The target was an AIM24 family protein from Actinomycetes.

Target sequence: MDLNLRGQSVTRVCFDATLTFLTSEDYEVRVETDASIQVPGGDLVLFGPESPGAAAVQLVSLVHDAVASAEVGSAGDLLISFESGAELAVAPNSDYEAWGLVGPSGSRVVCMPGGEIARWSEQ

Starting nanobody sequence: EVQLVESGGGLVQPGGSLTLSCAASGFTFKKYAMAWYRQAPGKKRELVAYIWSSGGDRYMKSVKGRFTISRDNAKNSVYLQMNSLRAEDTAVYYCAALSVDDPPPYWGQGTLVTVSS

In silico complex, binder last:
Amino acid sequence: MDLNLRGQSVTRVCFDATLTFLTSEDYEVRVETDASIQVPGGDLVLFGPESPGAAAVQLVSLVHDAVASAEVGSAGDLLISFESGAELAVAPNSDYEAWGLVGPSGSRVVCMPGGEIARWSEQ
Amino acid sequence: EVQLVESGGGLVQPGGSLTLSCAASGFTFKKYAMAWYRQAPGKKRELVAYIWSSGGDRYMKSVKGRFTISRDNAKNSVYLQMNSLRAEDTAVYYCAALSVDDPPPYWGQGTLVTVSS
């Protein structure tokens, strides 16, 4: 499943109750489960929904990077590849929503518990 | 007392197939992402594939479409199915357990895969 974010850049990375990315087209990506980040030349770094931990520097480096692709795997996992060569991956979660995407007109995509994808059209 | 024991390495012809296995003990397996790394002579160890505890698998570009990682949480085991093997796949393959909380990863001792005609 393609989320159609190609060409948008990350304009903000927010660390609060969860990790949130904002894009240049006002999309919001919410990360609520275990995830990984790998920047070019770096090691794979895992992080959780409570804190970026050791991934903080790599996640901040995504600001101004452009999305090369944003895809949903068969297990409901999220992969965002960036033009820099960085990759962000989000695990599905059996008990809770793992991630979500909200568009500027109210469209939504949510990874439900167990990895099933729910979608709502804008109104 | 953490143990990761790899098996299934050996000599195989180019174009052949091989299945690696890794049996884990001494930790809560289902809470870890599991990975395969490999190290060829004279090169740095590199990530080959990893799989989240709840599903979702990732591969390095050169093995995508040829290798498949899988896990069985009931057996505390992770597998790497390697198809269409090439000489460049020759390496020691390491099983690793990756944690969100505190690194470093747990590592196995490795199993040698040799792809040669």
């Amino acid at each position: 499943m393609d989320l159609n974010l190609r060409g948008q850049s990350v304009t903000r990375v927010c660390f609060d109750a969860t990790l949130t990315f904002l894009t240049s087209e006002d999309y919001e990506v919410r990360v609520e489960t275990d995830a990984s980040i790998q920047v070019p030349g770096g090691d794979l770094v895992l992080f959780g929904p409570e804190s970026p931990g050791a991934a903080a520097v790599q996640l901040v480096s995504l600001v101004h990077d452009a999305v090369a692709s944003a895809e949903v795997g068969s297990a409901g996992d999220l992969l965002i590849s960036f033009e820099s060569g960085a990759e962000l991956a989000v695990a599905p979660n059996s008990d809770y929503e793992a991630w979500g995407l909200v568009g500027p007109s109210g469209s939504r995509v949510v990874c439900m518990p167990g990895g099933e994808i729910a979608r709502w059209s804008e109104q | 007392e953490v143990q990761l024991v790899e098996s299934g390495g050996g000599l195989v012809q180019p174009g052949g197939s091989l299945t690696l296995s890794c049996a884990a003990s001494g930790f809560t397996f289902k809470k870890y992402a599991m990975a395969w790394y490999r190290q060829a002579p004279g090169k740095k160890r590199e990530l080959v594939a990893y799989i989240w505890s709840s599903g979702g698998d990732r591969y390095m570009k050169s093995v995508k479409g040829r290798f498949t990682i899988s896990r069985d949480n009931a057996k505390n085991s992770v597998y790497l199915q390697m198809n269409s093997l090439r000489a460049e796949d020759t390496a020691v393959y390491y099983c690793a357990a990756l944690s969100v909380d505190d690194p470093p990863p747990y590592w196995g001792q490795g199993t040698l895969v040799t792809v040669s005609s």

Nothing was measured in the laboratory; every structure and every effect on binding was a computed prediction.

The first step made R58->G in the binder's CDR2 (numbering is sequential along each chain). The arginine had rested against target L79. Predicted target engagement fell sharply relative to the parent, the best design so far, which was kept. The variant could not be placed on the target with confidence, so no contacts explained the loss, although glycine may have made this stretch of backbone too flexible.

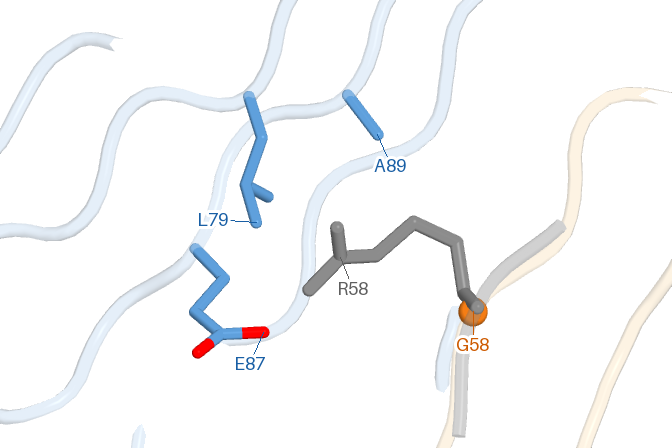
R58->G near target L79, E87 and A89, with the old side chain in gray, the new residue in orange and target residues in blue. In every panel, a dashed line is a polar contact in that particular model; the text follows the consensus of the predictions, so the two can differ.

W52->F changed a CDR2 tryptophan that lay against target D34, A35, S36, L46 and A91. With this substitution, the binder was predicted to bind far less tightly. It shifted on the target, and the phenylalanine met target A89, V90 and A91. The smaller ring probably could not span the surface that the indole had covered.

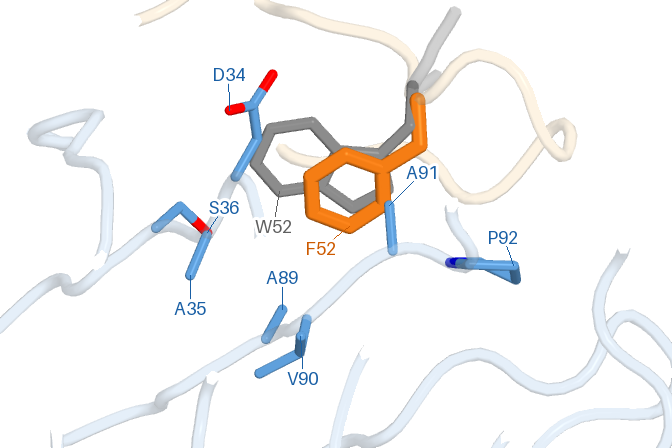
W52->F with target D34, A35, S36, A89, V90, A91 and P92.

G56->S added a side chain where a CDR2 glycine had grazed target A75 and D77. Versus the parent, the variant was predicted to be the weaker binder. Serine only brushed target D77, A91 and P92, while binder W52 lost its packing against target S36, and binder S54 against target P92. Even a small side chain seemed to unsettle its neighbors.

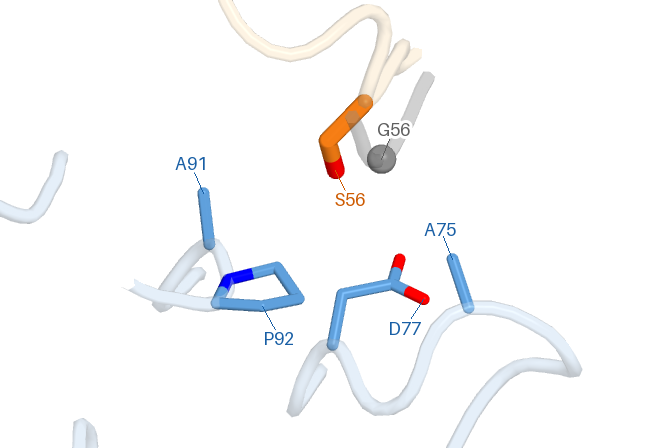
G56->S with target A75, D77, A91 and P92.

K30->S + P103->E altered CDR1 and CDR3, respectively, at positions with no lasting target contact. In a word, the prediction was better, and the variant became the parent. Neither new residue engaged the target steadily, but binder Y50 gained packing against target S36, and binder D102 formed a hydrogen bond to the backbone of target A54. Removing the proline may have let CDR3 settle differently, though neither substitution was tested alone.

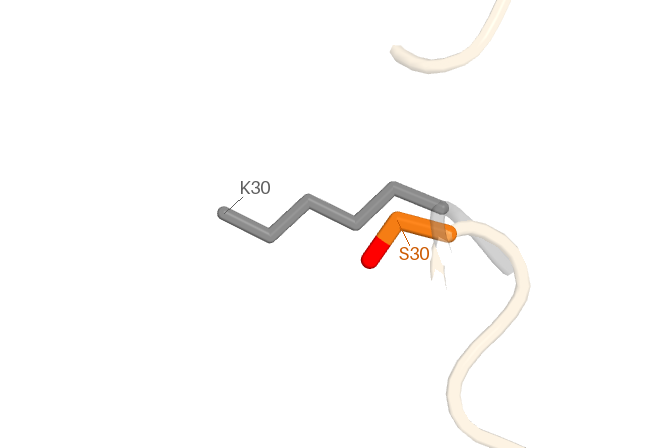
K30->S, with no target residue near enough to be drawn.

A33->V + L98->H changed a CDR1 alanine that skimmed target L46 and a CDR3 leucine that packed against it. In the modeled complex, the pair reduced affinity. Both new residues packed against target L46, and the histidine also met target L44 and hydrogen-bonded to its backbone. Binder Y37 reached target D43 and L44, and binder R45 formed a salt bridge with that aspartate. However, binder S54 lost its hydrogen bond to the backbone of target P92, suggesting that the gains came at the expense of CDR2.

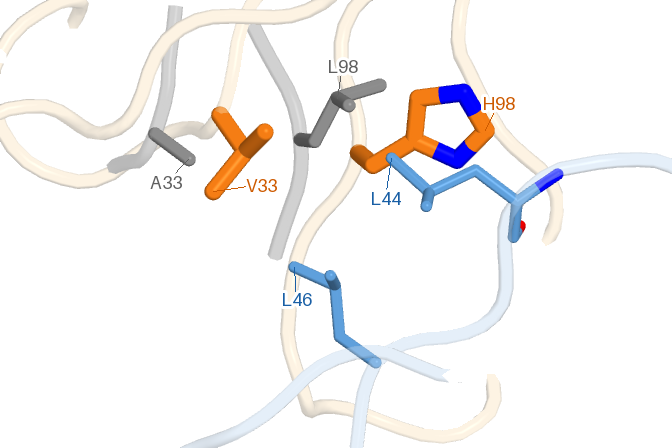
A33->V + L98->H with target L44 and L46.

L98->H was then made alone, again replacing the leucine that lay against target L46. The effect on predicted engagement was a large reduction. Histidine kept that contact, but the binder shifted. Binder L47 and Y50 gained target L46, and binder R58 gained target A89. Meanwhile, binder W52 lost target S36, binder V100 lost target L46, and the hydrogen bond from binder S54 broke again. A polar ring probably suited this hydrophobic spot poorly, and A33->V had apparently softened the damage in the previous step.

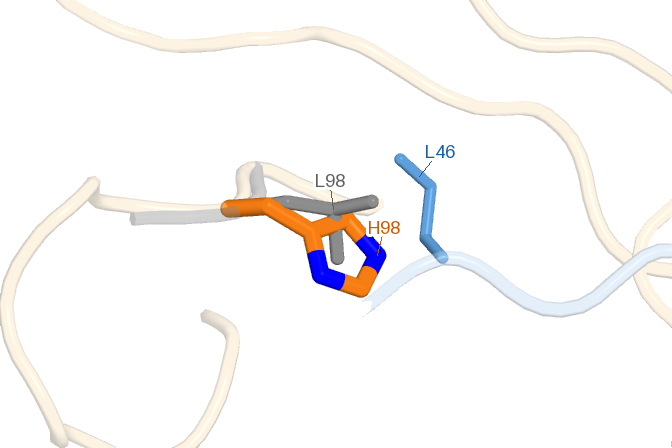
L98->H beside target L46, with the old binder laid onto the new pose.

K31->D reversed the charge of a CDR1 residue that had no persistent contact with the target. With this substitution, the binder was predicted to bind about as tightly, and the parent was retained. Aspartate made no steady contact either, which probably explained why the charge mattered so little.

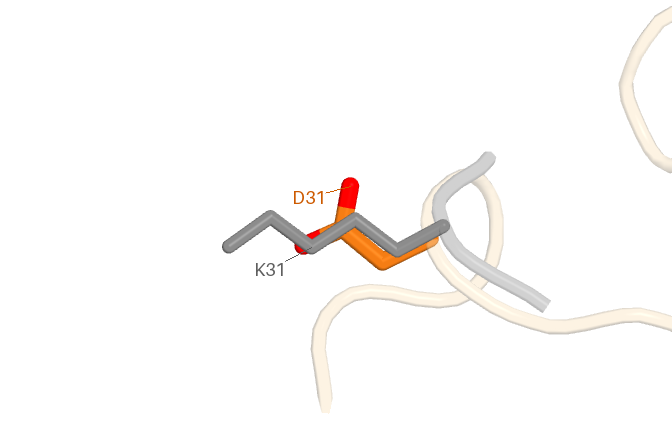
K31->D, with no target residue near enough to be drawn.

R58->N returned to the CDR2 arginine that rested against target L79. Versus the parent, the variant was predicted to be the stronger binder, and it was carried forward. Asparagine only grazed target L79 and A89, so contacts did not explain the gain. Taken with the glycine result, this suggested that the position benefited from a side chain but did not need a long, charged one.

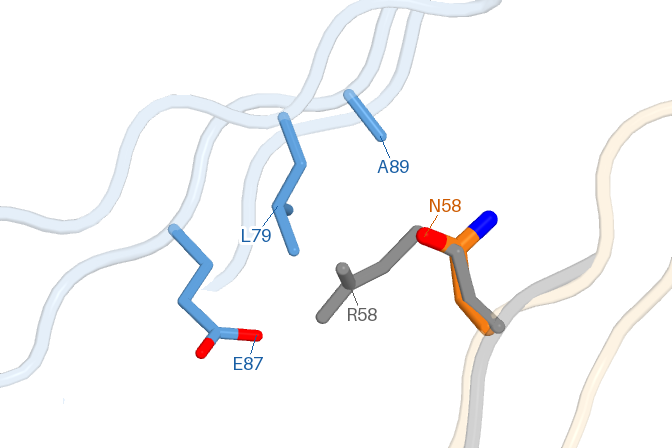
R58->N with target L79, E87 and A89.

G56->V placed a branched side chain on the CDR2 glycine that lightly touched target A75 and D77. In short, predicted binding was much worse. Valine packed against target D77 and P92, but binder W52 lost target S36, and binder S54 lost both its packing and its hydrogen bond with target P92. The added bulk probably pushed the loop out of place.

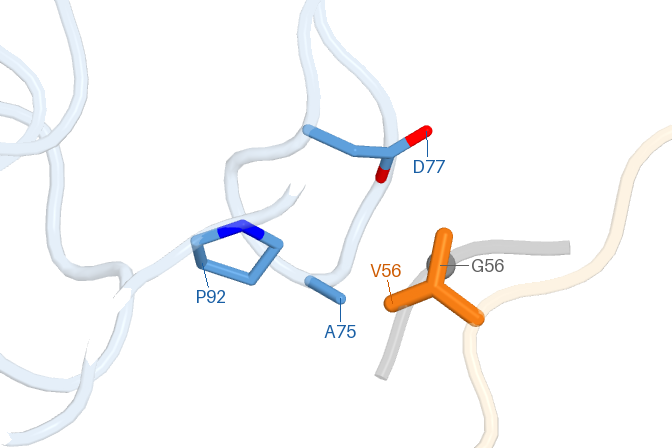
G56->V with target A75, D77 and P92.

V100->W enlarged a CDR3 residue that sat against target D34, L46 and F47. In the modeled complex, this was an affinity-reducing change. Tryptophan touched the same residues, and binder W52 gained target A89, but binder D102 lost its hydrogen bond to target A54. Making room for the indole may have displaced the adjoining part of CDR3.

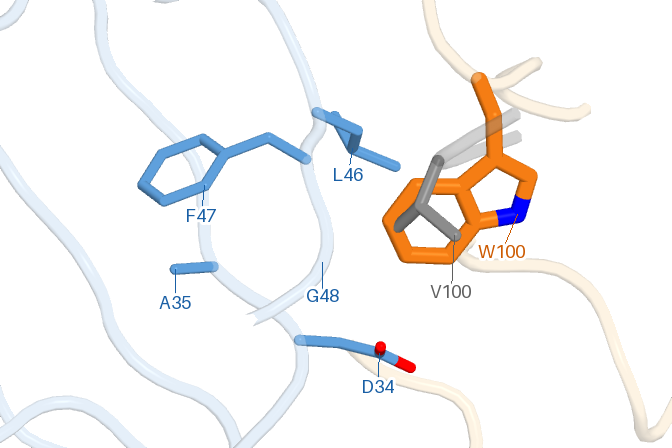
V100->W with target D34, A35, L46, F47 and G48.

G56->N put a polar amide at the CDR2 glycine that skimmed target A75 and D77. Predicted engagement was greatly reduced relative to the parent. Asparagine lay against target D77 and A91, but binder W52 and S54 lost the same contacts as with valine. Serine, valine and asparagine had all disturbed these neighbors, suggesting that the loop needed glycine's small size or its unusual backbone freedom.

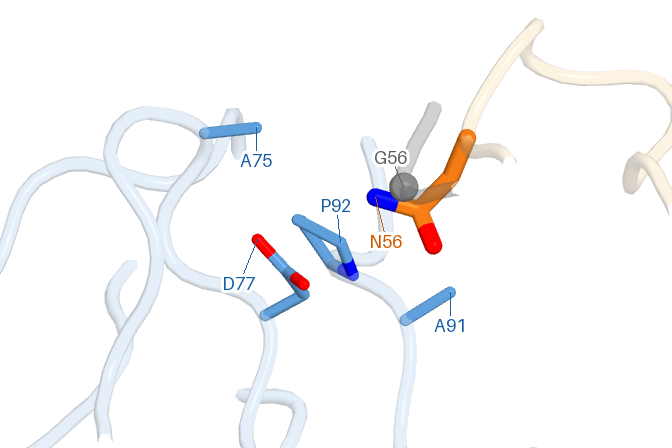
G56->N with target A75, D77, A91 and P92.

Y50->W + S54->R changed two CDR2 residues. The tyrosine had packed against target S36 and L44 and hydrogen-bonded to the former, while the serine had touched target P92 and bonded to its backbone. With this pair, the binder was expected to bind far less tightly. Tryptophan kept only target L44, and arginine bonded to target S94 instead of P92. Binder W52 gained target A89 and V90, but binder D102 lost its bond to target A54. Losing the original hydrogen bonds probably mattered, though the cost could not be assigned to either substitution.

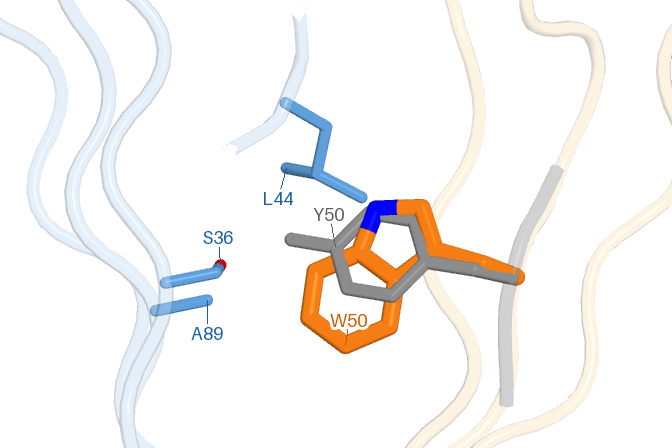
Y50->W with target S36, L44 and A89.

W52->Q + L98->Y replaced the CDR2 tryptophan that covered target D34, A35, S36, L46 and A91, along with the CDR3 leucine on target L46. Versus the parent, the variant was predicted to be a far weaker binder. No reliable arrangement of the complex emerged, so there were no contacts to interpret. Making two hydrophobic contact residues more polar was a plausible cause, but their effects were not separated.

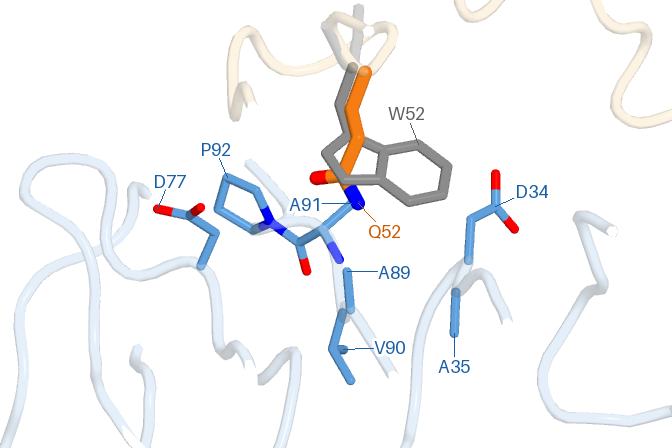
W52->Q laid onto the earlier design's pose, with target D34, A35, D77, A89, V90, A91 and P92.

L98->F exchanged the CDR3 leucine on target L46 for a nonpolar ring. Put briefly, the prediction was much worse. Phenylalanine still packed against target L46, so the contacts offered no explanation. Since histidine had also fared badly, the position probably depended on leucine's size and shape as well as its hydrophobicity.

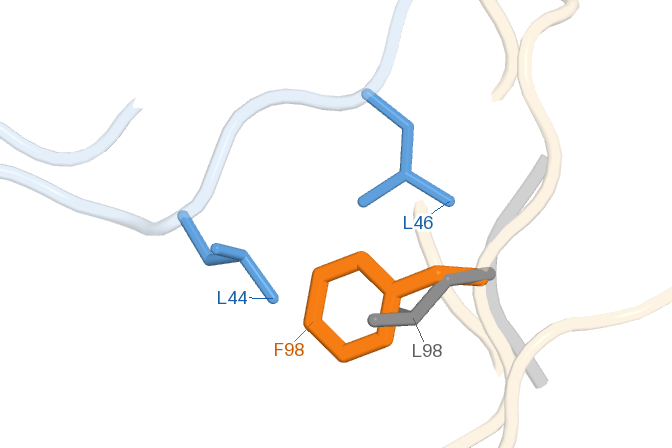
L98->F with target L44 and L46.

D102->Q changed a CDR3 aspartate that lay against target G53 and hydrogen-bonded to the backbone of target A54. In the modeled complex, the substitution enhanced affinity, and the variant became the parent. Glutamine kept both contacts, added packing against target V45, and formed hydrogen bonds to the backbone of target L46 and P52. Its longer, neutral side chain can donate hydrogen bonds as well as accept them, which probably let it pair with backbone carbonyls that aspartate could not use.

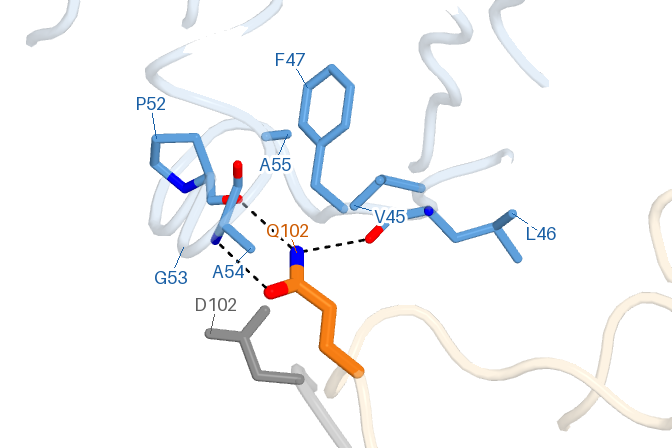
D102->Q with target V45, L46, F47, P52, G53, A54 and A55.

Y50->T + L98->F replaced the CDR2 tyrosine that engaged target S36 and L44, and the CDR3 leucine on target L46. Predicted engagement dropped steeply, and the parent was kept. Threonine only brushed target L44, while phenylalanine met target L44 and L46. Binder R45 gained a salt bridge with target D43, and binder W52 gained target A89 and V90, but binder Q102 lost its contacts with target V45, L46 and P52. Threonine was probably too short to reach target S36, although L98->F had already been costly alone.

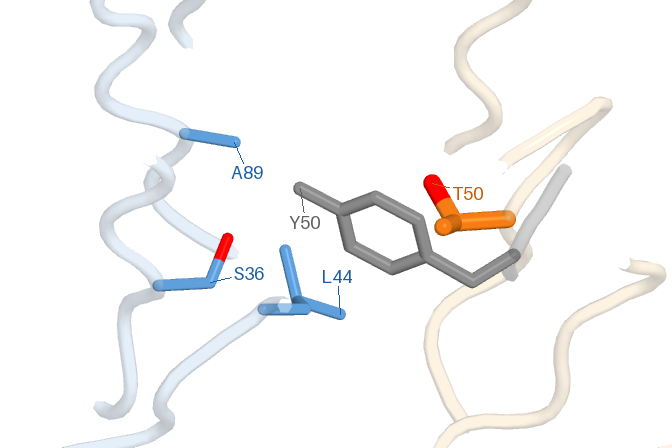
Y50->T with target S36, L44 and A89.

The best design overall carried K30->S + R58->N + D102->Q + P103->E. It was predicted to bind far better than the starting nanobody, and its interface was modeled with confidence.

Final sequence: EVQLVESGGGLVQPGGSLTLSCAASGFTFSKYAMAWYRQAPGKKRELVAYIWSSGGDNYMKSVKGRFTISRDNAKNSVYLQMNSLRAEDTAVYYCAALSVDQEPPYWGQGTLVTVSS

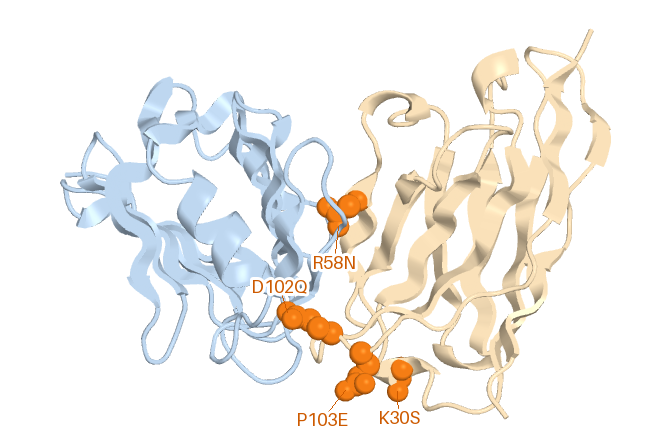
The final complex, with the target in pale blue, the binder in pale orange and the side chains that differ from the start as orange spheres.

Against this target, the predictions favored a binder with a broad aromatic at W52, spanning target D34 to S36, L46 and A91. Beside it, they favored binder Y50 and S54 as hydrogen-bonding partners for target S36 and the backbone of target P92. Moderately sized aliphatic side chains suited the hydrophobic patch, with binder framework L47 on target L44, and binder L98 and V100 around target L46. A long, neutral amide at binder position 102 suited the backbone of target L46, P52 and A54. In supporting roles on the binder, the predictions preferred glycine at 56, asparagine at 58, and S30 and E103 as a pair.

The changes to avoid in the binder, by these predictions, were a side chain at 56, glycine at 58, rings at 98 or 100, and a smaller residue at 52. New contacts generally did not pay when they displaced the hydrogen bonds made from binder positions 50, 54 and 102.